Antibody variants against a bacterial winged helix protein

A lone phenylalanine stands out among the largely polar and charged residues of this binding site, which spans helices, strands and a loop of a bacterial winged helix DNA-binding domain-containing protein. The binder is an antibody Fv, numbered sequentially along each chain. All structures and binding effects here are computed, not measured.

Target sequence: MGLADLGRIDEVIHGRMRLGIMVYLSDADTADFTELKTVLEATQGNLSVHLKKLEEAGFVAIDKSFKDNKPLTRVSITPEGRKAFGAYLDAIGSLIGGKD

Starting design: VH: QVQLVQSGAEVKKPGASVKVSCKASGYTFIDHDIHWVRQAPGQGLEWMGYISPHYSATNYHQNFKDRVTMTRDTSISTAYMELSRLRSDDTAVYYCARMSLFDDIEVGLDPWGQGTTVTVSS VL: DIVMSQSPSSLSASVGDRVTITCKSSQSLYYKPAEKELLAWYQQKPGKSPKLLIYWASTRASGVPDRFSGSGSGTDFTLTISSLQPEDFATYYCQQSLRDKTFGQGTKLEIK

Predicted starting complex, target first:
Amino acid sequence: MGLADLGRIDEVIHGRMRLGIMVYLSDADTADFTELKTVLEATQGNLSVHLKKLEEAGFVAIDKSFKDNKPLTRVSITPEGRKAFGAYLDAIGSLIGGKD
Amino acid sequence: QVQLVQSGAEVKKPGASVKVSCKASGYTFIDHDIHWVRQAPGQGLEWMGYISPHYSATNYHQNFKDRVTMTRDTSISTAYMELSRLRSDDTAVYYCARMSLFDDIEVGLDPWGQGTTVTVSS
Amino acid sequence: DIVMSQSPSSLSASVGDRVTITCKSSQSLYYKPAEKELLAWYQQKPGKSPKLLIYWASTRASGVPDRFSGSGSGTDFTLTISSLQPEDFATYYCQQSLRDKTFGQGTKLEIK
Repeated sequence: MGLADLGRIDEVIHGRMRLGIMVYLSDADTADFTELKTVLEATQGNLSVHLKKLEEAGFVAIDKSFKDNKPLTRVSITPEGRKAFGAYLDAIGSLIGGKD
Repeated sequence: QVQLVQSGAEVKKPGASVKVSCKASGYTFIDHDIHWVRQAPGQGLEWMGYISPHYSATNYHQNFKDRVTMTRDTSISTAYMELSRLRSDDTAVYYCARMSLFDDIEVGLDPWGQGTTVTVSS
Repeated sequence: DIVMSQSPSSLSASVGDRVTITCKSSQSLYYKPAEKELLAWYQQKPGKSPKLLIYWASTRASGVPDRFSGSGSGTDFTLTISSLQPEDFATYYCQQSLRDKTFGQGTKLEIK
């Protein structure tokens, strides 16, 4: 609706790669690194940089564990991430659809 | 300056394992993937896999995935590659190399370690 | 795997010559999020580690002389050395960084 609403758009989420990560995890809740790379058609280094940005914002968490004595790294959306993503969608909806 | 220094040459018998170290300096170790590439005598470069040090995420080439393990110790900025069940055709120079990034995108492998010669013979 | 094919496998040339090495990939190397071709070229001299020459198909790495240039897009790429110097006799490799990093088989450039 108005340009004043641009300040409500979360800059960490508002990026092609980071938005894609948040969209996927909001549905899947958790994913391993290879799964995200495949779904997003991302390179390893590009994905790693964007995951680190989301992790630093508190929107995703990294769980390092083992399965069959091999390292397993999973990425999960946090409660804070879900809240921030909801707010992001509300901000975008206000800009695009506009309600009085 | 950015530098990768590898462990010394190894001589092994068939069936043994080898573990090569790669110590990084001059940059933030967790920010860059470490790749392992080998080169048999007179042959080309063969990509083996990588490790992302921050996530401990690995990706191994299909030819090695049942025999190779890549690890790291972030407290000493060191990556490791272990190859098990060695065969004579594993005789090669083994390199570690850093994936350089610019604007968050892969540039290429820069720098490379000096290489570690592994000889597998009866 | 993305297959990388170089040609020629070997090449003899004289100091001062212009040489061209080609590299073909089995799939496009264009990475749309960054709008870059994720193709690199390396030089390797006997007994030495490889050295990065060109990245993103056409960008020279720091310290690489102007006589080295890269071109191409999609699946077809070329490394050109415009006037060979004695130190340029080496083996050259292309590599893709899009998925599971693969190398071409190499091109050995020898003095004629």

At the start, heavy-chain Tyr55 and Ala57 in CDR-H2 rest against that phenylalanine, target Phe33. Heavy-chain Asp31 and Asp104 form salt bridges with target Lys52 and Lys53, respectively, while light-chain Tyr31 covers target Ala42, Thr43 and Asn46. Each variant is compared with the parent sequence, meaning the best design up to that point.

Variant 1. The variant with light-chain Tyr31Asn and Leu98Phe is predicted to be a far worse binder than the parent sequence. In CDR-L1, Tyr31 combines ring packing with hydrogen bonds to target Asn46 and the Thr43 backbone, whereas Leu98 in CDR-L3 only grazes Thr43. The variant cannot be placed reliably on the target. Loss of the tyrosine is a plausible cause, but neither substitution is tested alone.

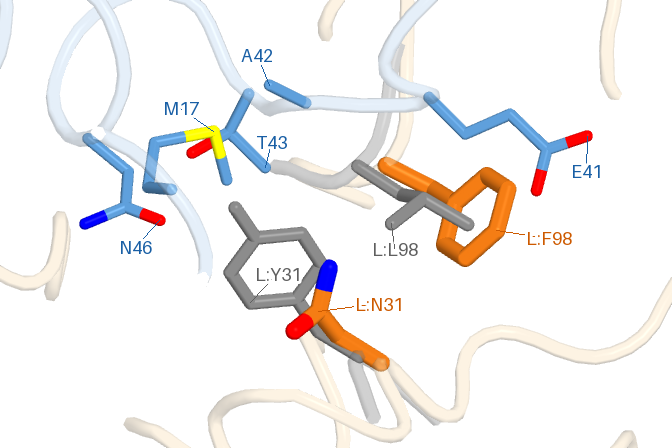
Light-chain Tyr31Asn and Leu98Phe are laid onto the earlier pose near target Ala42, Thr43 and Asn46, with old side chains gray, new ones orange and target residues blue. In every panel, a dashed line is a polar contact in that particular model; some don't hold up in repeat predictions, and the text doesn't count them.

Variant 2. Binding is evaluated for heavy-chain Ile30Thr, which is predicted to weaken it. Ile30 in CDR-H1 only brushes target Lys52, and the threonine variant has no dependable pose. So faint a contact does not explain the loss.

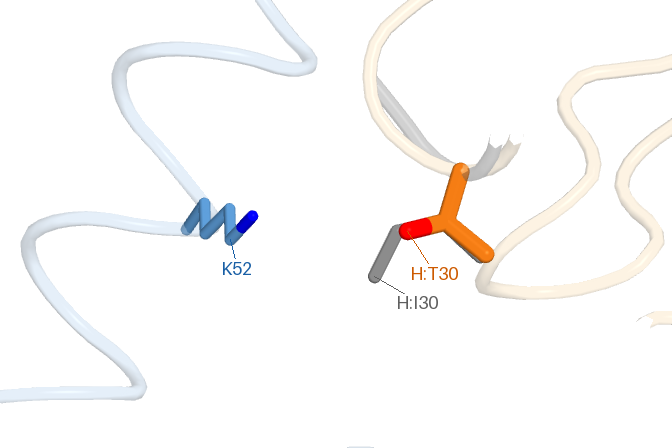
Heavy-chain Ile30Thr is laid onto the earlier pose beside target Lys52.

Variant 3. Swapping in light-chain Pro33Trp is expected to make the antibody a stronger binder. Proline at this CDR-L1 position hardly reaches target Arg16, Met17 and Asn46. Tryptophan lies against Arg16 and Met17 and hydrogen-bonds to the target Leu40 backbone, while its own backbone bonds to Arg16. The broad indole probably suits these long target side chains. Elsewhere, heavy-chain Glu106 gains a hydrogen bond to the target Asn46 backbone, and heavy-chain Tyr55 loses its bond to the Ser48 backbone. The substitution is carried forward.

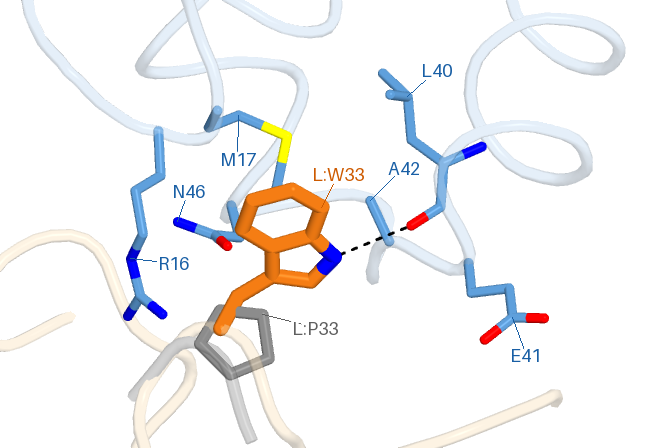
Light-chain Pro33Trp is shown with target Arg16, Met17 and Leu40.

Variant 4. Heavy-chain Ile105Tyr may, by prediction, render the binder more potent than the parent sequence. Isoleucine in CDR-H3 only skims target Asn46, whereas tyrosine settles against it, perhaps because a flat ring covers the amide better than a branched chain does. Tyr105 is kept.

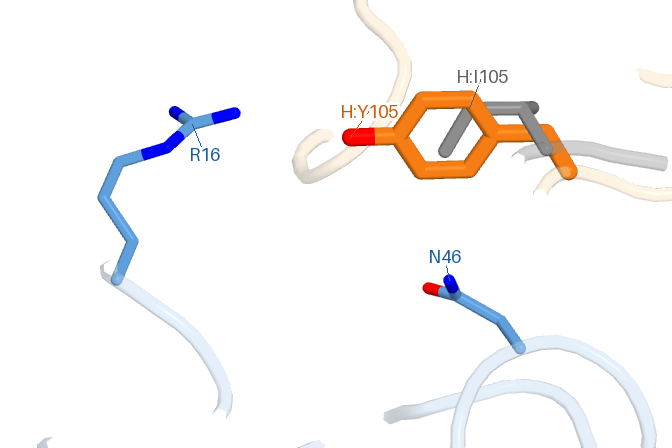
Heavy-chain Ile105Tyr is shown with target Arg16 and Asn46.

Variant 5. With light-chain Trp33Glu, the modelled binder grips the target far worse. Tryptophan engages target Arg16, Met17 and Leu40, but glutamate yields no trustworthy pose. An acid near arginine might look attractive, yet charge apparently cannot replace the indole's surface and hydrogen-bond donor. Trp33 stays.

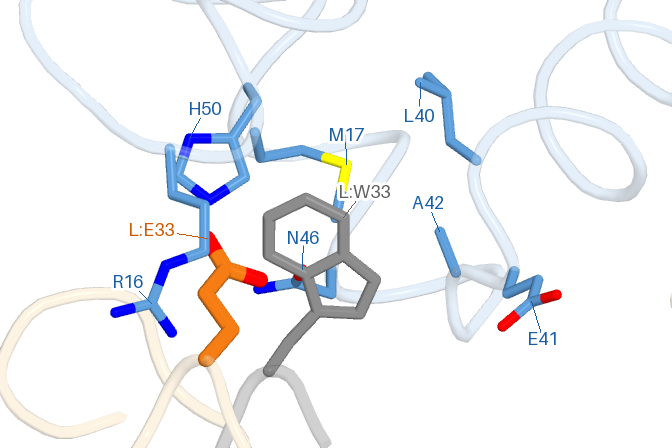
Light-chain Trp33Glu is shown with target Arg16, Met17, Leu40 and Glu41.

Variant 6. The variant with heavy-chain Ser56Ile and Ala57Ile is predicted to be a better binder than the parent sequence. In CDR-H2, position 56 trades a glancing contact with target Pro71 for another with Lys64. Ala57 meets target Phe33 and bonds through its backbone to Gln44; Ile57 lacks that bond in this model but presses against Phe33, Gln44 and Thr73. Fuller nonpolar packing may explain the gain, although the credit cannot be divided. Both substitutions are carried forward.

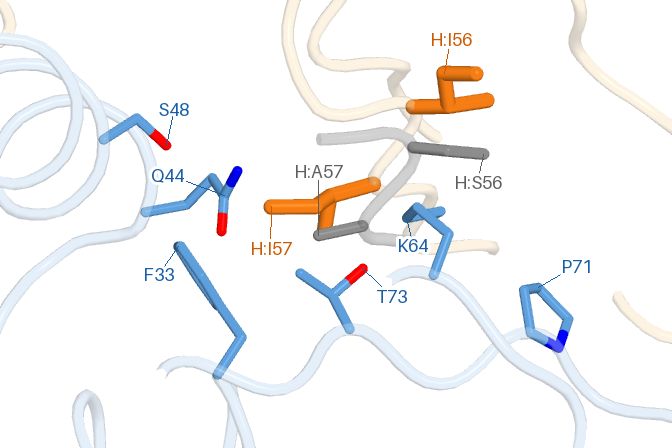
Heavy-chain Ser56Ile and Ala57Ile are shown with target Phe33, Gln44, Lys64, Pro71 and Thr73.

Variant 7. Binding is evaluated for heavy-chain Ile30Thr with light-chain Trp33Pro, a pair predicted to hurt it severely. The substitutions remove a faint contact with target Lys52 and the indole spanning target Arg16, Met17 and Leu40, and no reliable pose emerges. Ile30Thr is already unfavorable in variant 2, so both may contribute. Neither is kept.

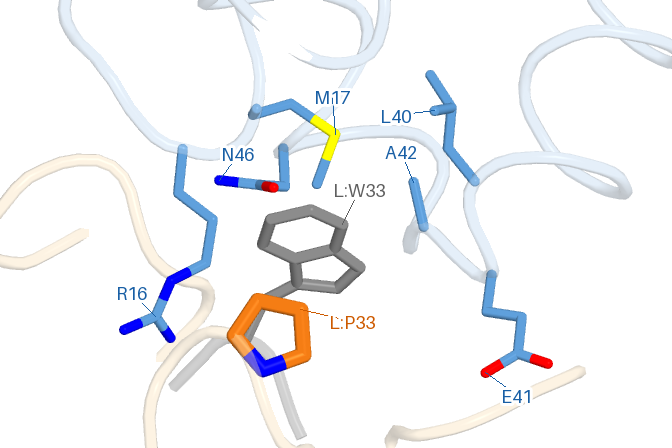
Light-chain Trp33Pro is shown with target Arg16, Met17 and Leu40.

Variant 8. Swapping in heavy-chain Ser52Asp and light-chain Trp33Val is expected to leave a much weaker binder. In CDR-H2, Ser52 hydrogen-bonds to target Gln44, whereas aspartate bonds to Ser48. Valine retains the backbone bond to target Arg16 and contact with Met17, but gives up the packing against Arg16 and all engagement with Leu40. Hydrogen bonds to target Thr43 also disappear, and new contacts, including heavy-chain Leu101 against target Val49, evidently do not compensate. Either substitution could be responsible, and both are dropped.

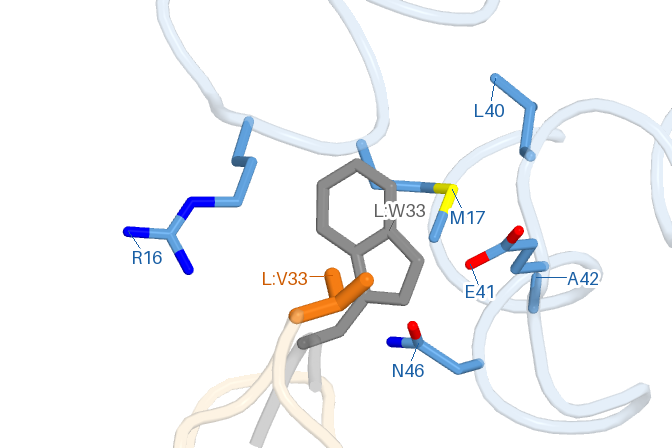
Light-chain Trp33Val is shown with target Arg16, Met17 and Leu40.

Variant 9. Light-chain Leu38His and Leu98Gln may render the binder far less potent than the parent sequence, according to the prediction. These leucines, in CDR-L1 and CDR-L3, make only marginal contact with target Thr43, and the variant's placement is uncertain. They might support the neighboring loops, but target contacts do not account for the result. Both leucines stay.

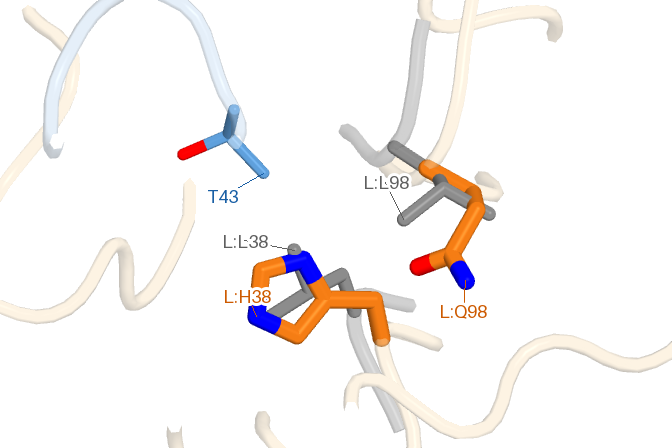
Light-chain Leu38His and Leu98Gln are shown with target Thr43.

Variant 10. With light-chain Trp33Pro alone, the binder is predicted to grip the target far worse. No dependable pose remains, so this substitution is enough for a large loss without the threonine of variant 7. Proline has neither the indole that covers target Arg16, Met17 and Leu40 nor a backbone NH, and it may also constrain the loop. The parent sequence stands.

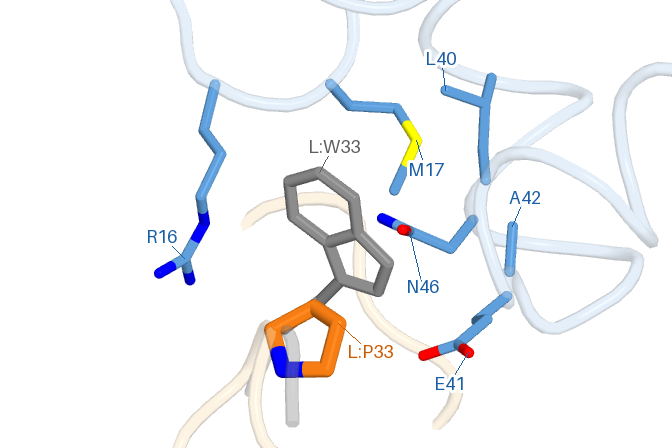
Light-chain Trp33Pro is drawn beside target Arg16, Met17 and Leu40.

Variant 11. The variant with heavy-chain Tyr50Ser and light-chain Lys101Tyr is computed to be a better binder than the parent sequence. Tyr50 in CDR-H2 leans on target Gln44 and hydrogen-bonds to it, while serine scarcely reaches it. In CDR-L3, Lys101 has no steady target contact, and tyrosine lightly meets Thr43 and Gln44. Heavy-chain Asp33 gains a hydrogen bond to Gln44, suggesting a favorable rearrangement around that target residue. The separate effects are unresolved, and both substitutions are carried forward.

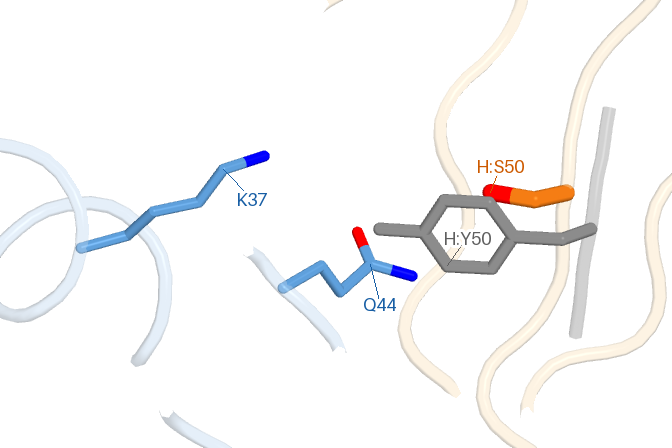
Heavy-chain Tyr50Ser is shown with target Lys37 and Gln44.

Variant 12. Binding is evaluated for light-chain Trp33Val alone, which sharply reduces it in the model. Valine again keeps the backbone bond to target Arg16 and contact with Met17, but appears too short to cover Arg16 or reach Leu40. Packing also lapses between heavy-chain Glu106 and target Thr43, and between light-chain Tyr31 and target Asn46. Hydrophobicity alone seems insufficient, and Trp33 stays.

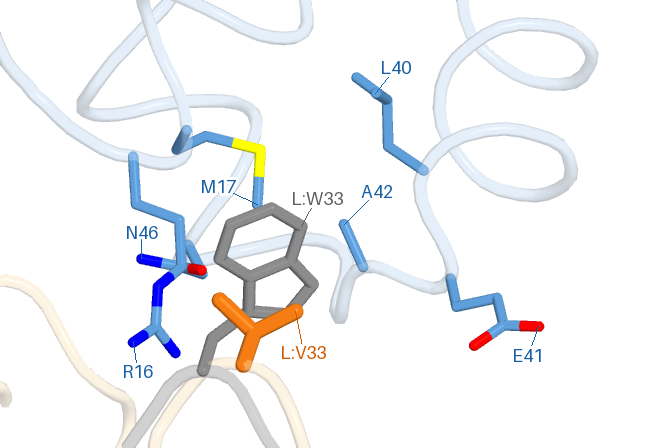
Light-chain Trp33Val is drawn beside target Arg16, Met17, Leu40 and Asn46.

Variant 13. Swapping in light-chain Lys32Val is expected to leave a roughly equally good binder. This CDR-L1 lysine forms a salt bridge with target Glu41, whereas valine merely brushes target Arg16. The bridge may contribute little because pairing the charges costs them favorable contact with water. The parent sequence is retained.

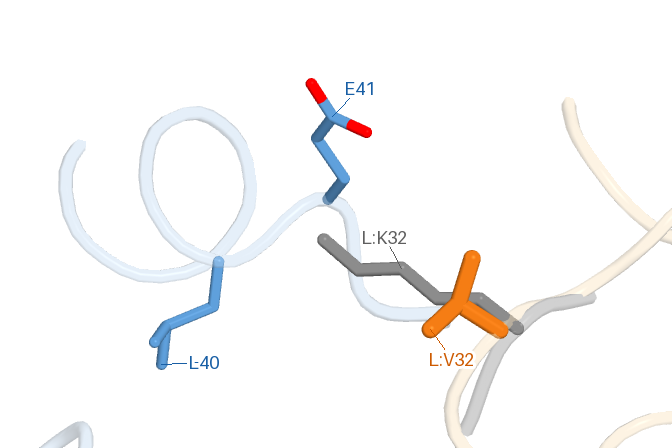
Light-chain Lys32Val is shown with target Leu40 and Glu41.

Variant 14. Heavy-chain His54Asp with light-chain Trp33Phe may render the modelled binder less potent than the parent sequence. In CDR-H2, aspartate keeps the backbone bond to target Lys64 and adds a salt bridge to it, but loses histidine's contact with Lys52 and hydrogen bond to Glu55. Phenylalanine still covers target Arg16 and Met17, but has no ring NH and no longer engages Leu40. Heavy-chain Tyr55 also loses its packing against target Leu51. The cost cannot be assigned to either substitution, and neither is kept.

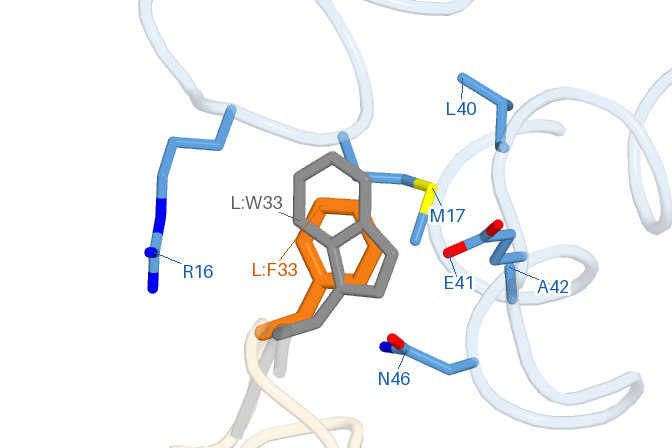
Light-chain Trp33Phe is shown with target Arg16, Met17 and Leu40.

Variant 15. With heavy-chain Tyr55Pro, the binder's predicted grip on the target is far worse. Tyrosine nestles against target Ser48, Leu51 and Ile62, hydrogen-bonds to Glu55 and the Leu51 and Lys52 backbones, and bonds through its own backbone to Thr73. Proline retains only the Ile62 contact. Heavy-chain Asp33 and Ser52 also lose their bonds to target Gln44, and heavy-chain Asp31 approaches the like-charged target Glu56. The disruption therefore seems to spread beyond the missing ring. Tyr55 stays.

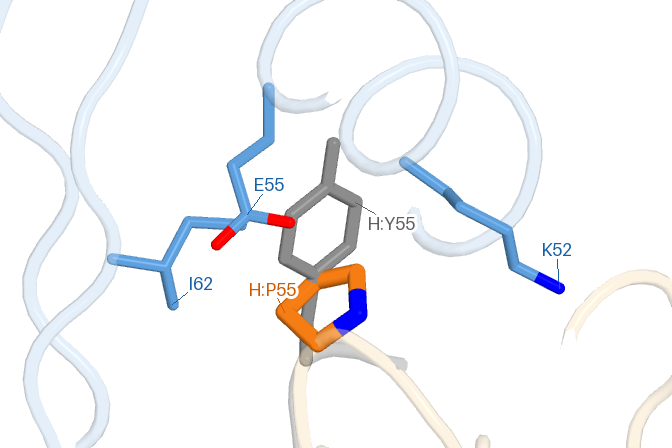
Heavy-chain Tyr55Pro is shown with the old binder laid onto the new pose, near target Lys52, Glu55 and Ile62.

The best design overall is variant 11, which has a confidently modelled interface and is predicted to bind far better than the start. It carries heavy-chain Tyr50Ser, Ser56Ile, Ala57Ile and Ile105Tyr, with light-chain Pro33Trp and Lys101Tyr.

Final design: VH: QVQLVQSGAEVKKPGASVKVSCKASGYTFIDHDIHWVRQAPGQGLEWMGSISPHYIITNYHQNFKDRVTMTRDTSISTAYMELSRLRSDDTAVYYCARMSLFDDYEVGLDPWGQGTTVTVSS VL: DIVMSQSPSSLSASVGDRVTITCKSSQSLYYKWAEKELLAWYQQKPGKSPKLLIYWASTRASGVPDRFSGSGSGTDFTLTISSLQPEDFATYYCQQSLRDYTFGQGTKLEIK

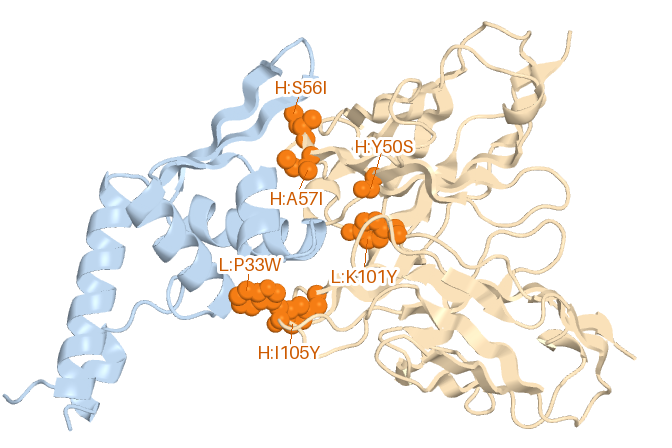
The whole final complex shows the target in pale blue and the binder in pale orange, with side chains that differ from the start as orange spheres.

Against this target, the predictions favor aromatic side chains that combine packing with hydrogen bonding: tryptophan at light-chain 33 for target Arg16, Met17 and Leu40, and tyrosine at heavy-chain 55 for target Leu51, Glu55 and Ile62. Target Asn46 suits tyrosine at heavy-chain 105 and probably at light-chain 31. Paired substitutions support isoleucines at heavy-chain 56 and 57, and a small heavy-chain 50 together with light-chain Tyr101, with heavy-chain Asp33 and Ser52 bonding to target Gln44. Acidic partners for target Lys52 and Lys53 persist but are untested, while the salt bridge to target Glu41 appears dispensable.

The predictions disfavor small or acidic residues at light-chain 33 and proline there or at heavy-chain 55. They also disfavor polar replacements for heavy-chain Ile30 or the light-chain Leu38 and Leu98 pair, despite the modest target contacts of those residues.